# Shaping a minibinder for phosphoglycerate mutase

How can one small protein cover greasy side chains while satisfying the charged and polar groups beside them? That is the problem at this site on 2,3-diphosphoglycerate-dependent phosphoglycerate mutase from Bacillota. Every structure and binding outcome here is a computer prediction, not a measurement.

Target: MRLYLARHGESEGNVKRLFYGVTDLALTDRGREQARELGEKLAGIHIERCLASPLSRAAETARLALAGRDVPLELCDGLKEQHMGDFENKDYARLLEEFPEQVTGMLEDWSLFPPPGGESYEQVYERTGAVIRSVLERGEDTLIVGHNGALATIFVRLLDMQPKAVNHIWLLHGCYSSIVIGSGMTRLEYFNR

Starting binder, 63 residues: SRERRKRRREAAIDYIFDNFDGYVDLEPVLKWFFDNFDDPTEKEIEDVKIIAKLIEYFFFFLQ

The two are predicted to dock like this:
Amino acid sequence: MRLYLARHGESEGNVKRLFYGVTDLALTDRGREQARELGEKLAGIHIERCLASPLSRAAETARLALAGRDVPLELCDGLKEQHMGDFENKDYARLLEEFPEQVTGMLEDWSLFPPPGGESYEQVYERTGAVIRSVLERGEDTLIVGHNGALATIFVRLLDMQPKAVNHIWLLHGCYSSIVIGSGMTRLEYFNR
Amino acid sequence: SRERRKRRREAAIDYIFDNFDGYVDLEPVLKWFFDNFDDPTEKEIEDVKIIAKLIEYFFFFLQ
Repeated sequence: MRLYLARHGESEGNVKRLFYGVTDLALTDRGREQARELGEKLAGIHIERCLASPLSRAAETARLALAGRDVPLELCDGLKEQHMGDFENKDYARLLEEFPEQVTGMLEDWSLFPPPGGESYEQVYERTGAVIRSVLERGEDTLIVGHNGALATIFVRLLDMQPKAVNHIWLLHGCYSSIVIGSGMTRLEYFNR
Repeated sequence: SRERRKRRREAAIDYIFDNFDGYVDLEPVLKWFFDNFDDPTEKEIEDVKIIAKLIEYFFFFLQ
């Protein structure tokens, strides 16, 4: 089977320079253009179903990318971005002013310090892992539309990477990646195509 | 002062967002900071370093 992974298009949070995860910020006009460009790249590719994060930026990206195709779309809570807790919807100056020790701790070892009231890396890894287990059991060629942090945990899981490798995976807007999954072999085929 | 430190943090955030996409090069940021602000304290320099890491980690590729 082939698994296709795509990050949502540009959102209002990117333009407003906000720190956010589960805050439901919409696509920009550029973000919608990127979603349509993704759709052009996916044209002619066999896709049997799509799973998307229910956050509007990811769900709308999936709808625009698959517009005019007969591909069932399912929204999956397990594909949401990391919950950033008290850091949600903060500008970066305010974040450092209000939470200096927590910010420093997270930057030293992101995997050890969840944001206050948020999720740890391990919690994101576990919930995306449950989604991937279900996808692999079905064996269908699947598009997953989500967020850089949550999708990076899927790469770490499927490619047998160390947990910190999540910090080295940068998914570009308007691109897709593909992983080929056989009975005894898993390979990264395309990255940010 | 606290106000001076806050204003210098805000200026650094604006400079980084205006000059970098997808990554942050700390050396040009610090050069700009020293060229534009007199007598920076160790705390002000550390703020610039932390802001650069925050923006690089969370704004460009964890969202």

Each round alters the current lead, initially this starting binder, and is judged against it.

## Round 1: I50->V + Y57->Q

Does I50->V + Y57->Q damage the interface?

Result: No, binding likely holds. In binder helix 3, the smaller valine only grazes target L96. Glutamine trades the tyrosine's contacts with target L107 and N167 for packing and a hydrogen bond with W110, perhaps compensating. Neither change is kept.

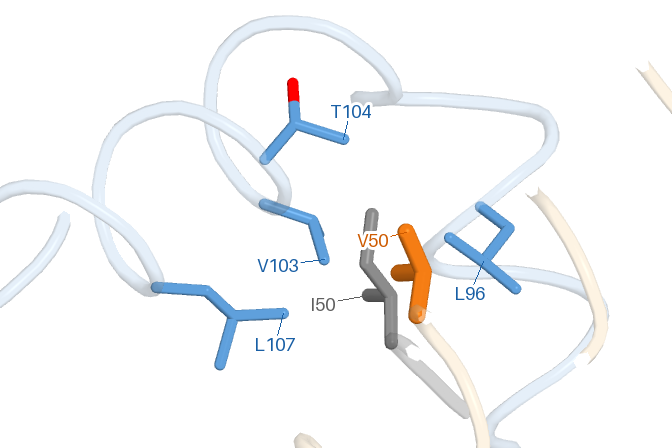
I50->V near target L96, V103, T104 and L107, with the old side chain gray, the new one orange and target residues blue. The close-ups each come from a single predicted structure, whose polar contacts are dashed; some don't hold up in repeat predictions, and the text doesn't count them.

## Round 2: L54->F

What happens to binding when the binder carries L54->F?

Result: Binding probably stays level. The ring retains target Y92, V103 and L107 and adds F19, L95 and L96. However, binder D47 and I50 lose target L96, which may offset the gain. Leucine stays.

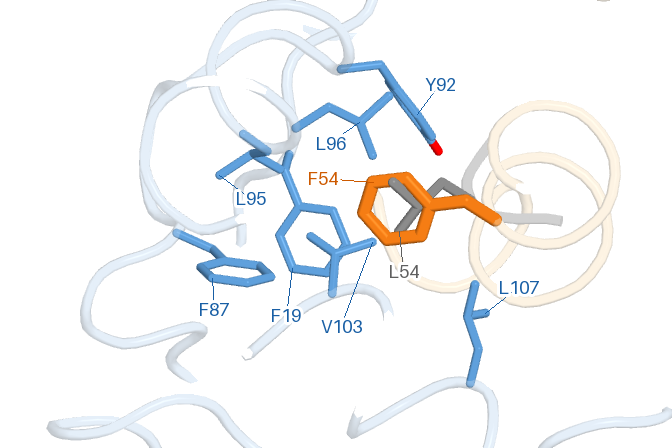
L54->F among target F19, Y92, L95, L96, V103 and L107.

## Round 3: F60->M + Q63->L

Is F60->M + Q63->L tolerated without loss of affinity?

Result: Yes, predicted affinity is about unchanged. Position 60 switches its backbone hydrogen bond from target W170 to R7, while the binder's last residue leaves target R7 and Y20 for H173. This looks like an even exchange, and the current lead stands.

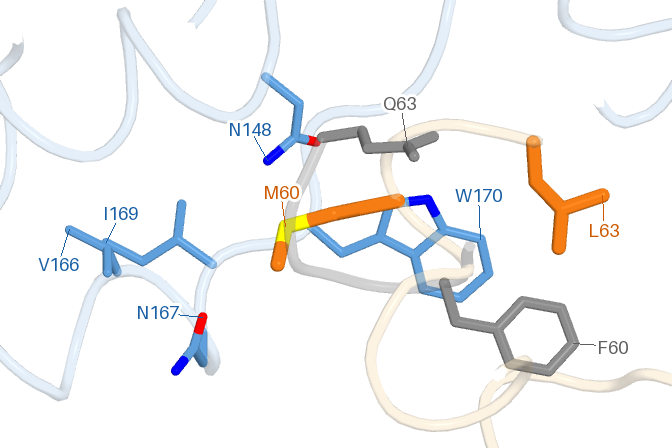
F60->M + Q63->L near target N148, N167 and W170, with the old binder laid onto the new pose.

## Round 4: E10->K

Is binding lost with E10->K?

Result: No, it is predicted to be preserved. This helix 1 glutamate only brushes target A93, and lysine finds no steady partner, so the charge here seems to matter little. E10 stays.

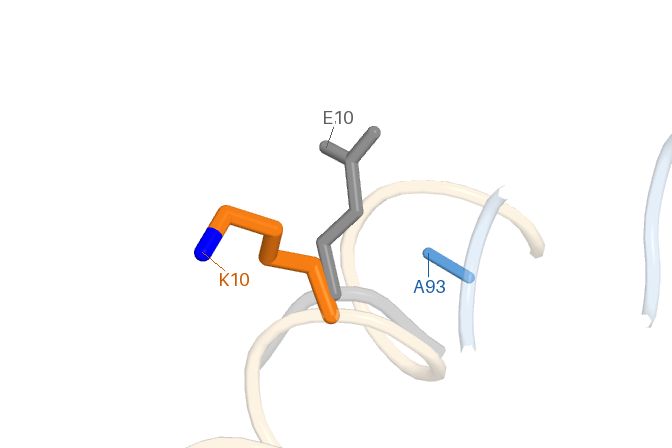
E10->K beside target A93.

## Round 5: F17->D

Does F17->D harm the interface?

Result: Yes, binding likely suffers. In helix 1, F17 rests against target R17 and Y92. Aspartate forms a salt bridge with that arginine but loses the tyrosine, and binder D18 loses its own bridge. Relocating a charge pair apparently cannot replace the ring, so F17 stays.

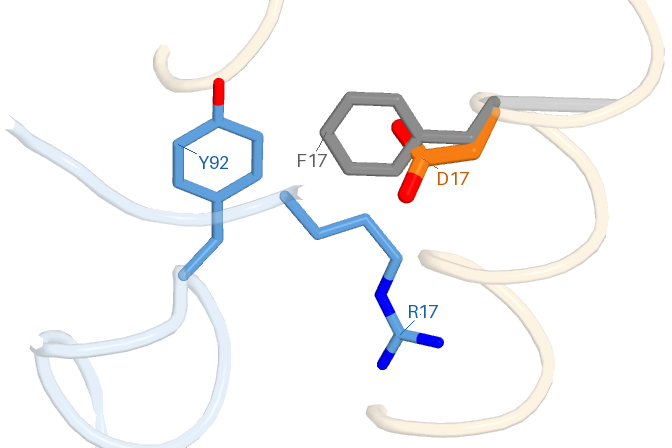
F17->D beside target R17 and Y92, with the old binder laid onto the new pose.

## Round 6: F17->P

How does binding respond to F17->P?

Result: It probably deteriorates. Proline hardly reaches target R17 and loses Y92, while binder D14 loses its salt bridge. Lacking a backbone NH, proline may also disturb the helix. The change is dropped.

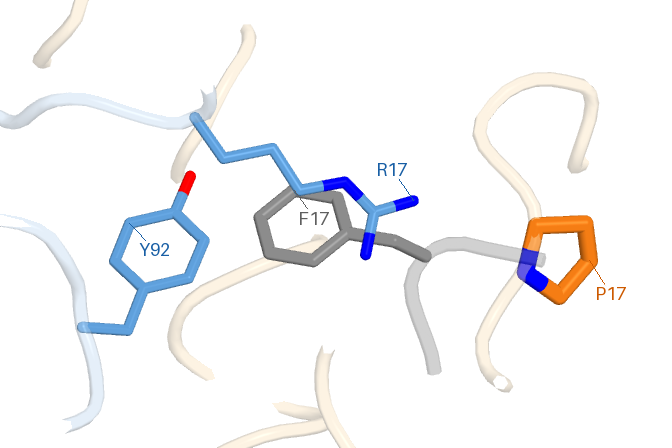
F17->P beside target R17 and Y92.

## Round 7: I13->V + L62->N

Can the binder take I13->V + L62->N without losing affinity?

Result: Yes, and predicted affinity even improves. Valine preserves helix 1's contacts with target Y92 and A93. Near the end of helix 3, L62 only skims target E81, N148 and G149, whereas asparagine meets F19 and hydrogen-bonds to Y92. That bond may help, but neither change is tested alone. Both enter the current lead.

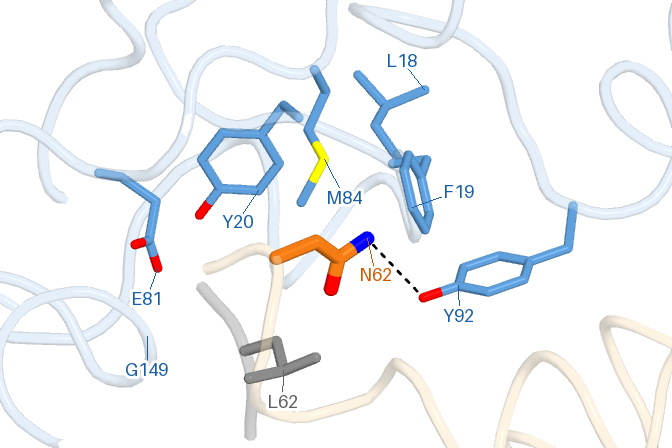
L62->N near target F19, E81, Y92 and G149.

## Round 8: L54->Y + F58->V

Is binding lost with L54->Y + F58->V?

Result: Yes, predicted binding declines sharply. Tyrosine keeps leucine's partners and adds target L95, while valine retains target F19 and exchanges M106 for W110. These contacts hardly explain so large a drop. Valine may underfill the hydrophobic patch, or the tyrosine hydroxyl may fit poorly. Both are dropped.

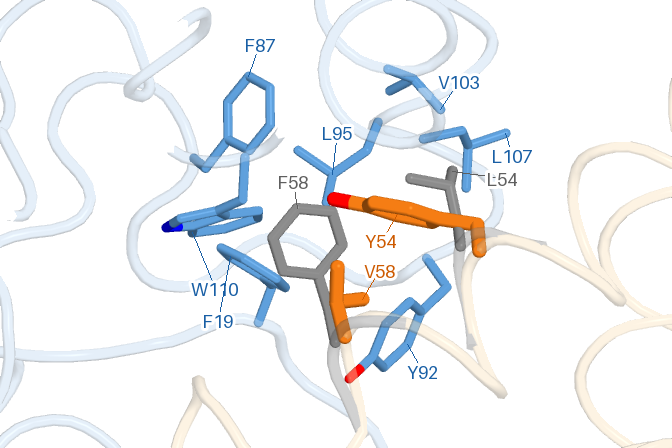
L54->Y + F58->V among target F19, Y92, L95, V103, L107 and W110.

## Round 9: F17->Y

Does F17->Y damage the interface?

Result: Yes, binding likely weakens. Both rings lie against target R17 and Y92, so the contacts offer no explanation. The added hydroxyl may be costly to accommodate. F17 stays.

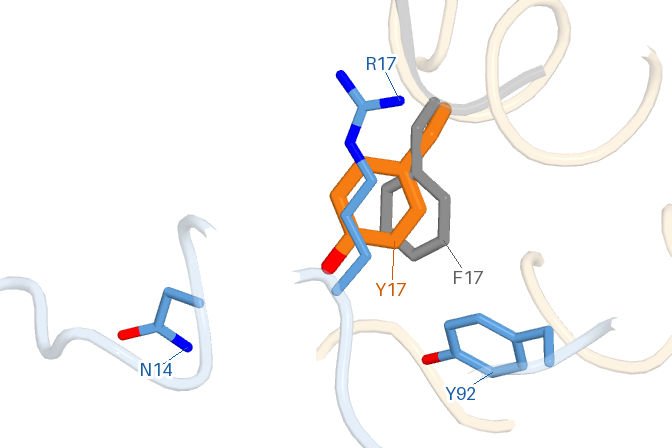
F17->Y near target N14, R17 and Y92.

## Round 10: F59->G

What happens to binding with F59->G?

Result: Binding probably improves. Removing this helix 3 ring gives up its contact with target W170, and glycine scarcely touches Y92. No added contact explains the gain; perhaps the ring crowds the end of the helix. G59 joins the current lead.

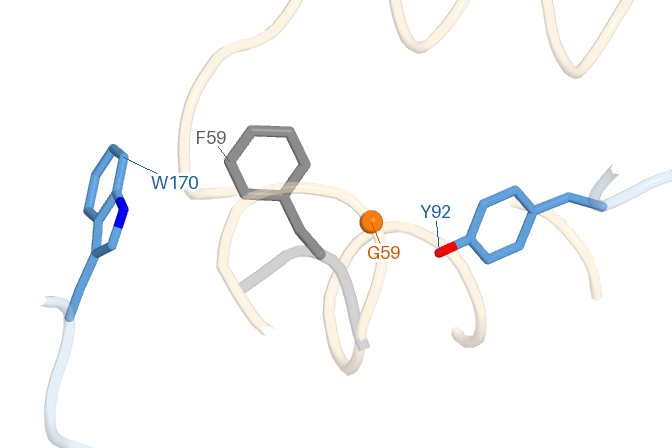
F59->G near target Y92 and W170.

## Round 11: E10->Y + F17->W

Is E10->Y + F17->W tolerated without loss of affinity?

Result: No, predicted affinity falls. Y10 gains a hydrogen bond to target D91 and closer contact with A93, while W17 still meets target R17 and Y92. The contacts do not account for the loss, though tryptophan's bulk is one suspect. Neither change is kept.

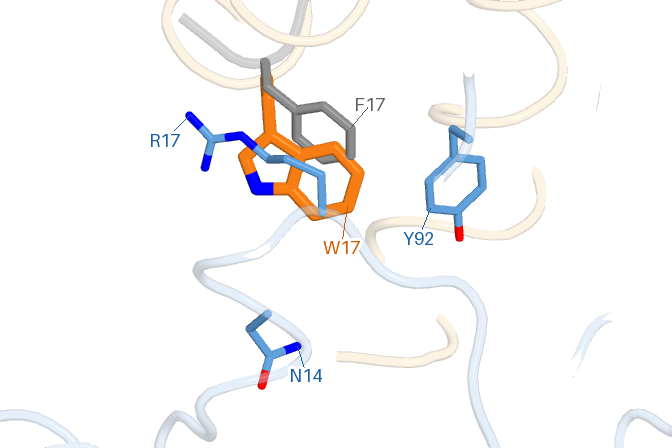
F17->W near target N14, R17 and Y92.

## Round 12: E10->D + L54->V

Does E10->D + L54->V cost any binding?

Result: Yes, binding is expected to decline. Position 10 still only grazes target A93. Valine keeps target Y92 but exchanges L95 and V103 for L107. Its shorter reach is a plausible cause, although the pairing leaves this uncertain. The current lead stands.

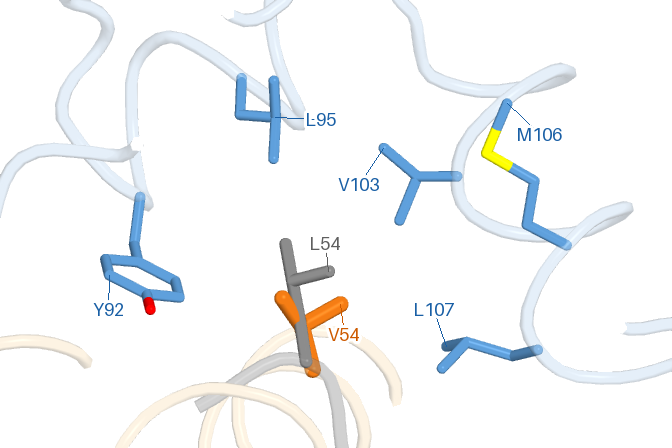
L54->V among target Y92, L95, V103 and L107.

## Round 13: K6->N + Q63->L

Does K6->N + Q63->L weaken the interface?

Result: No, binding likely holds. N6 turns a glancing contact with target E97 into a hydrogen bond. Residue 63 moves from target Y20 to W170, its backbone bonding to R7 and H173 instead of H8 and N148. The tail seems adaptable, and neither change is kept.

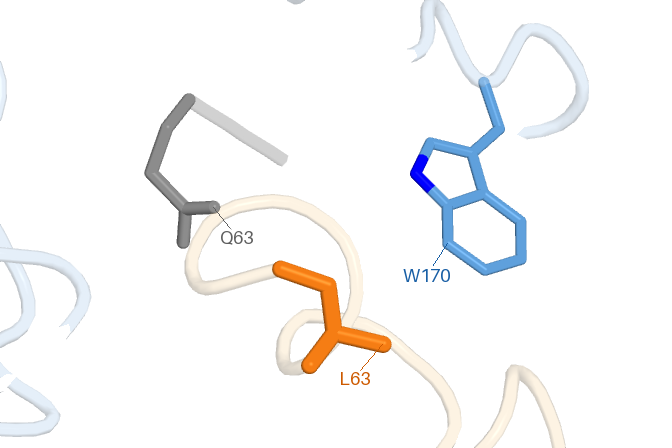
Q63->L beside target W170, with the old binder laid onto the new pose.

## Round 14: I51->K + F61->E

What happens to binding when helix 3 carries I51->K + F61->E?

Result: It probably deteriorates severely. In the current lead, I51 covers target L96, and F61 meets target N148 and W170. The variant cannot be placed reliably, so its contacts are unknown. Either new charge could be costly beside a hydrophobic surface. Both are dropped.

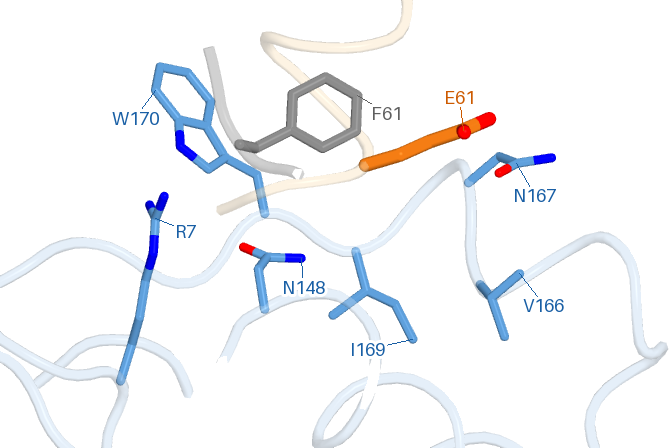
F61->E near target R7, N148 and W170, with the variant laid onto the earlier design's pose.

## Round 15: D21->F + F58->W

Is affinity maintained with D21->F + F58->W?

Result: Yes, modelled affinity is about the same. In a binder loop, F21 settles against target W170, which aspartate only brushes. W58 keeps target F19, M106 and W110, trading Y92 and F113 for L107. Another large aromatic seems acceptable here, but the current lead stands.

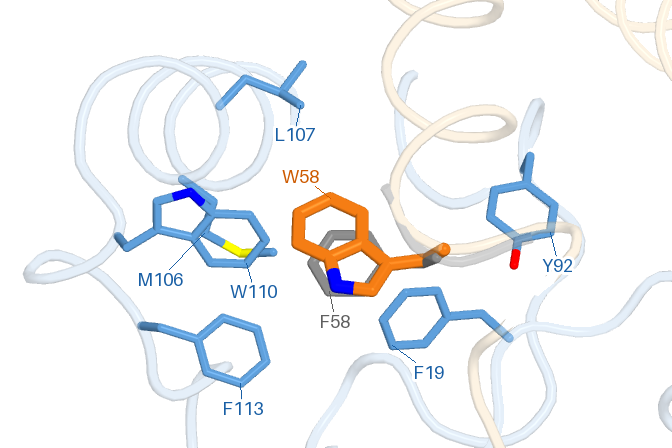
F58->W among target F19, Y92, M106, L107, W110 and F113.

## Round 16: I51->L + F61->K

Is binding lost with I51->L + F61->K?

Result: No, a gain is predicted. Leucine retains target L96 and adds Y92. K61 gives up packing against target N148 and W170, but its backbone hydrogen-bonds to R7 and N14. Binder N62 also bonds to the backbone of target G13 and L18. Better packing, a reseated helix end or both could be responsible. The pair enters the current lead.

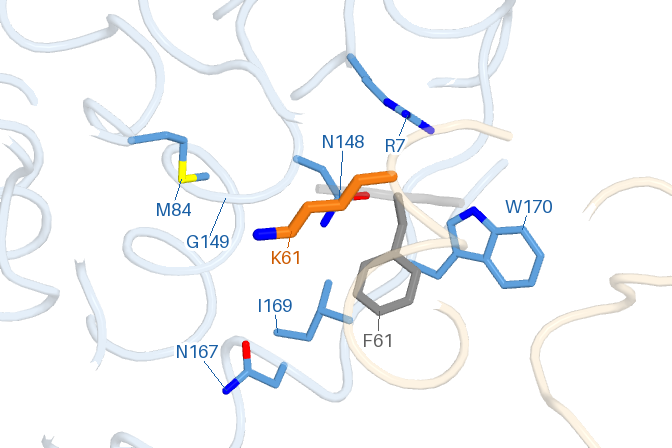
F61->K near target R7, N148 and W170.

## Round 17: L54->I

Does L54->I damage the interface?

Result: No, binding likely holds. Both isomers touch target Y92 and V103, suggesting that equal hydrophobic bulk serves equally well. Leucine stays.

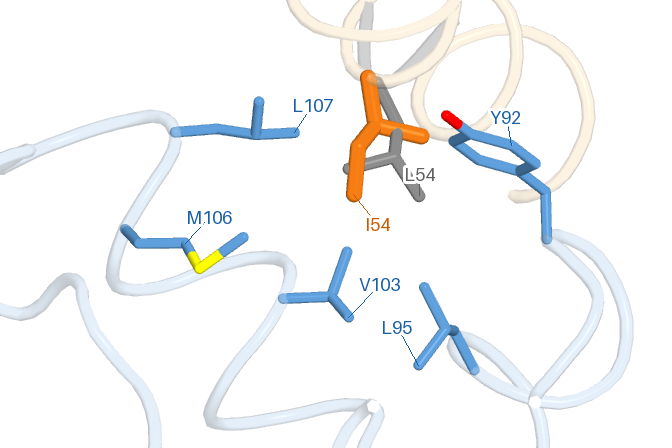
L54->I among target Y92, L95, V103 and L107.

## What this target wants

The best design carries I13->V + I51->L + F59->G + F61->K + L62->N. Its predicted binding is far better than the starting binder's, and its interface is modelled with confidence.

Final binder: SRERRKRRREAAVDYIFDNFDGYVDLEPVLKWFFDNFDDPTEKEIEDVKILAKLIEYFGFKNQ

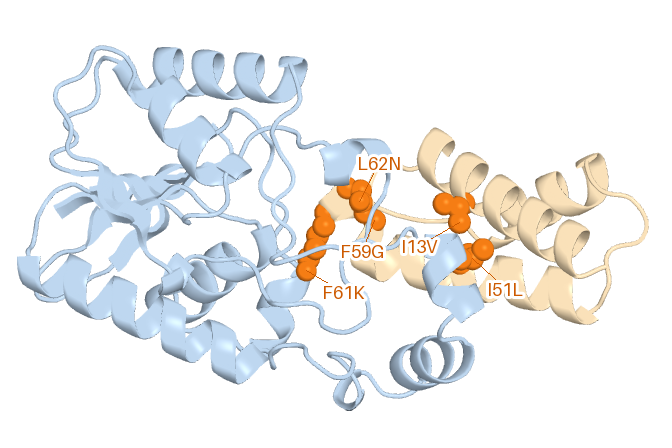
The final complex, with the target pale blue, the binder pale orange and side chains that differ from the start as orange spheres.

The predictions favor a hydrophobic face built around target Y92, supplied by binder V13, F17, L51, L54, I55 and F58. Phenylalanine is the best residue tried at 17, where it also meets target R17 beside salt bridges from binder D14 and D18. Position 54 accepts leucine, isoleucine or phenylalanine, and 58 appears to want a large aromatic against target F19, M106 and W110.

Toward the binder's end, the predictions favor small or polar residues: glycine at 59, lysine at 61 and asparagine at 62, the latter two hydrogen-bonding through backbone and side chain respectively. Of these, only glycine's benefit is isolated.

The predictions argue against aspartate, proline or tyrosine at 17. With less certainty, since each comes in a pair, they also disfavor tryptophan at 17, valine at 54 or 58, and lysine at 51 combined with glutamate at 61.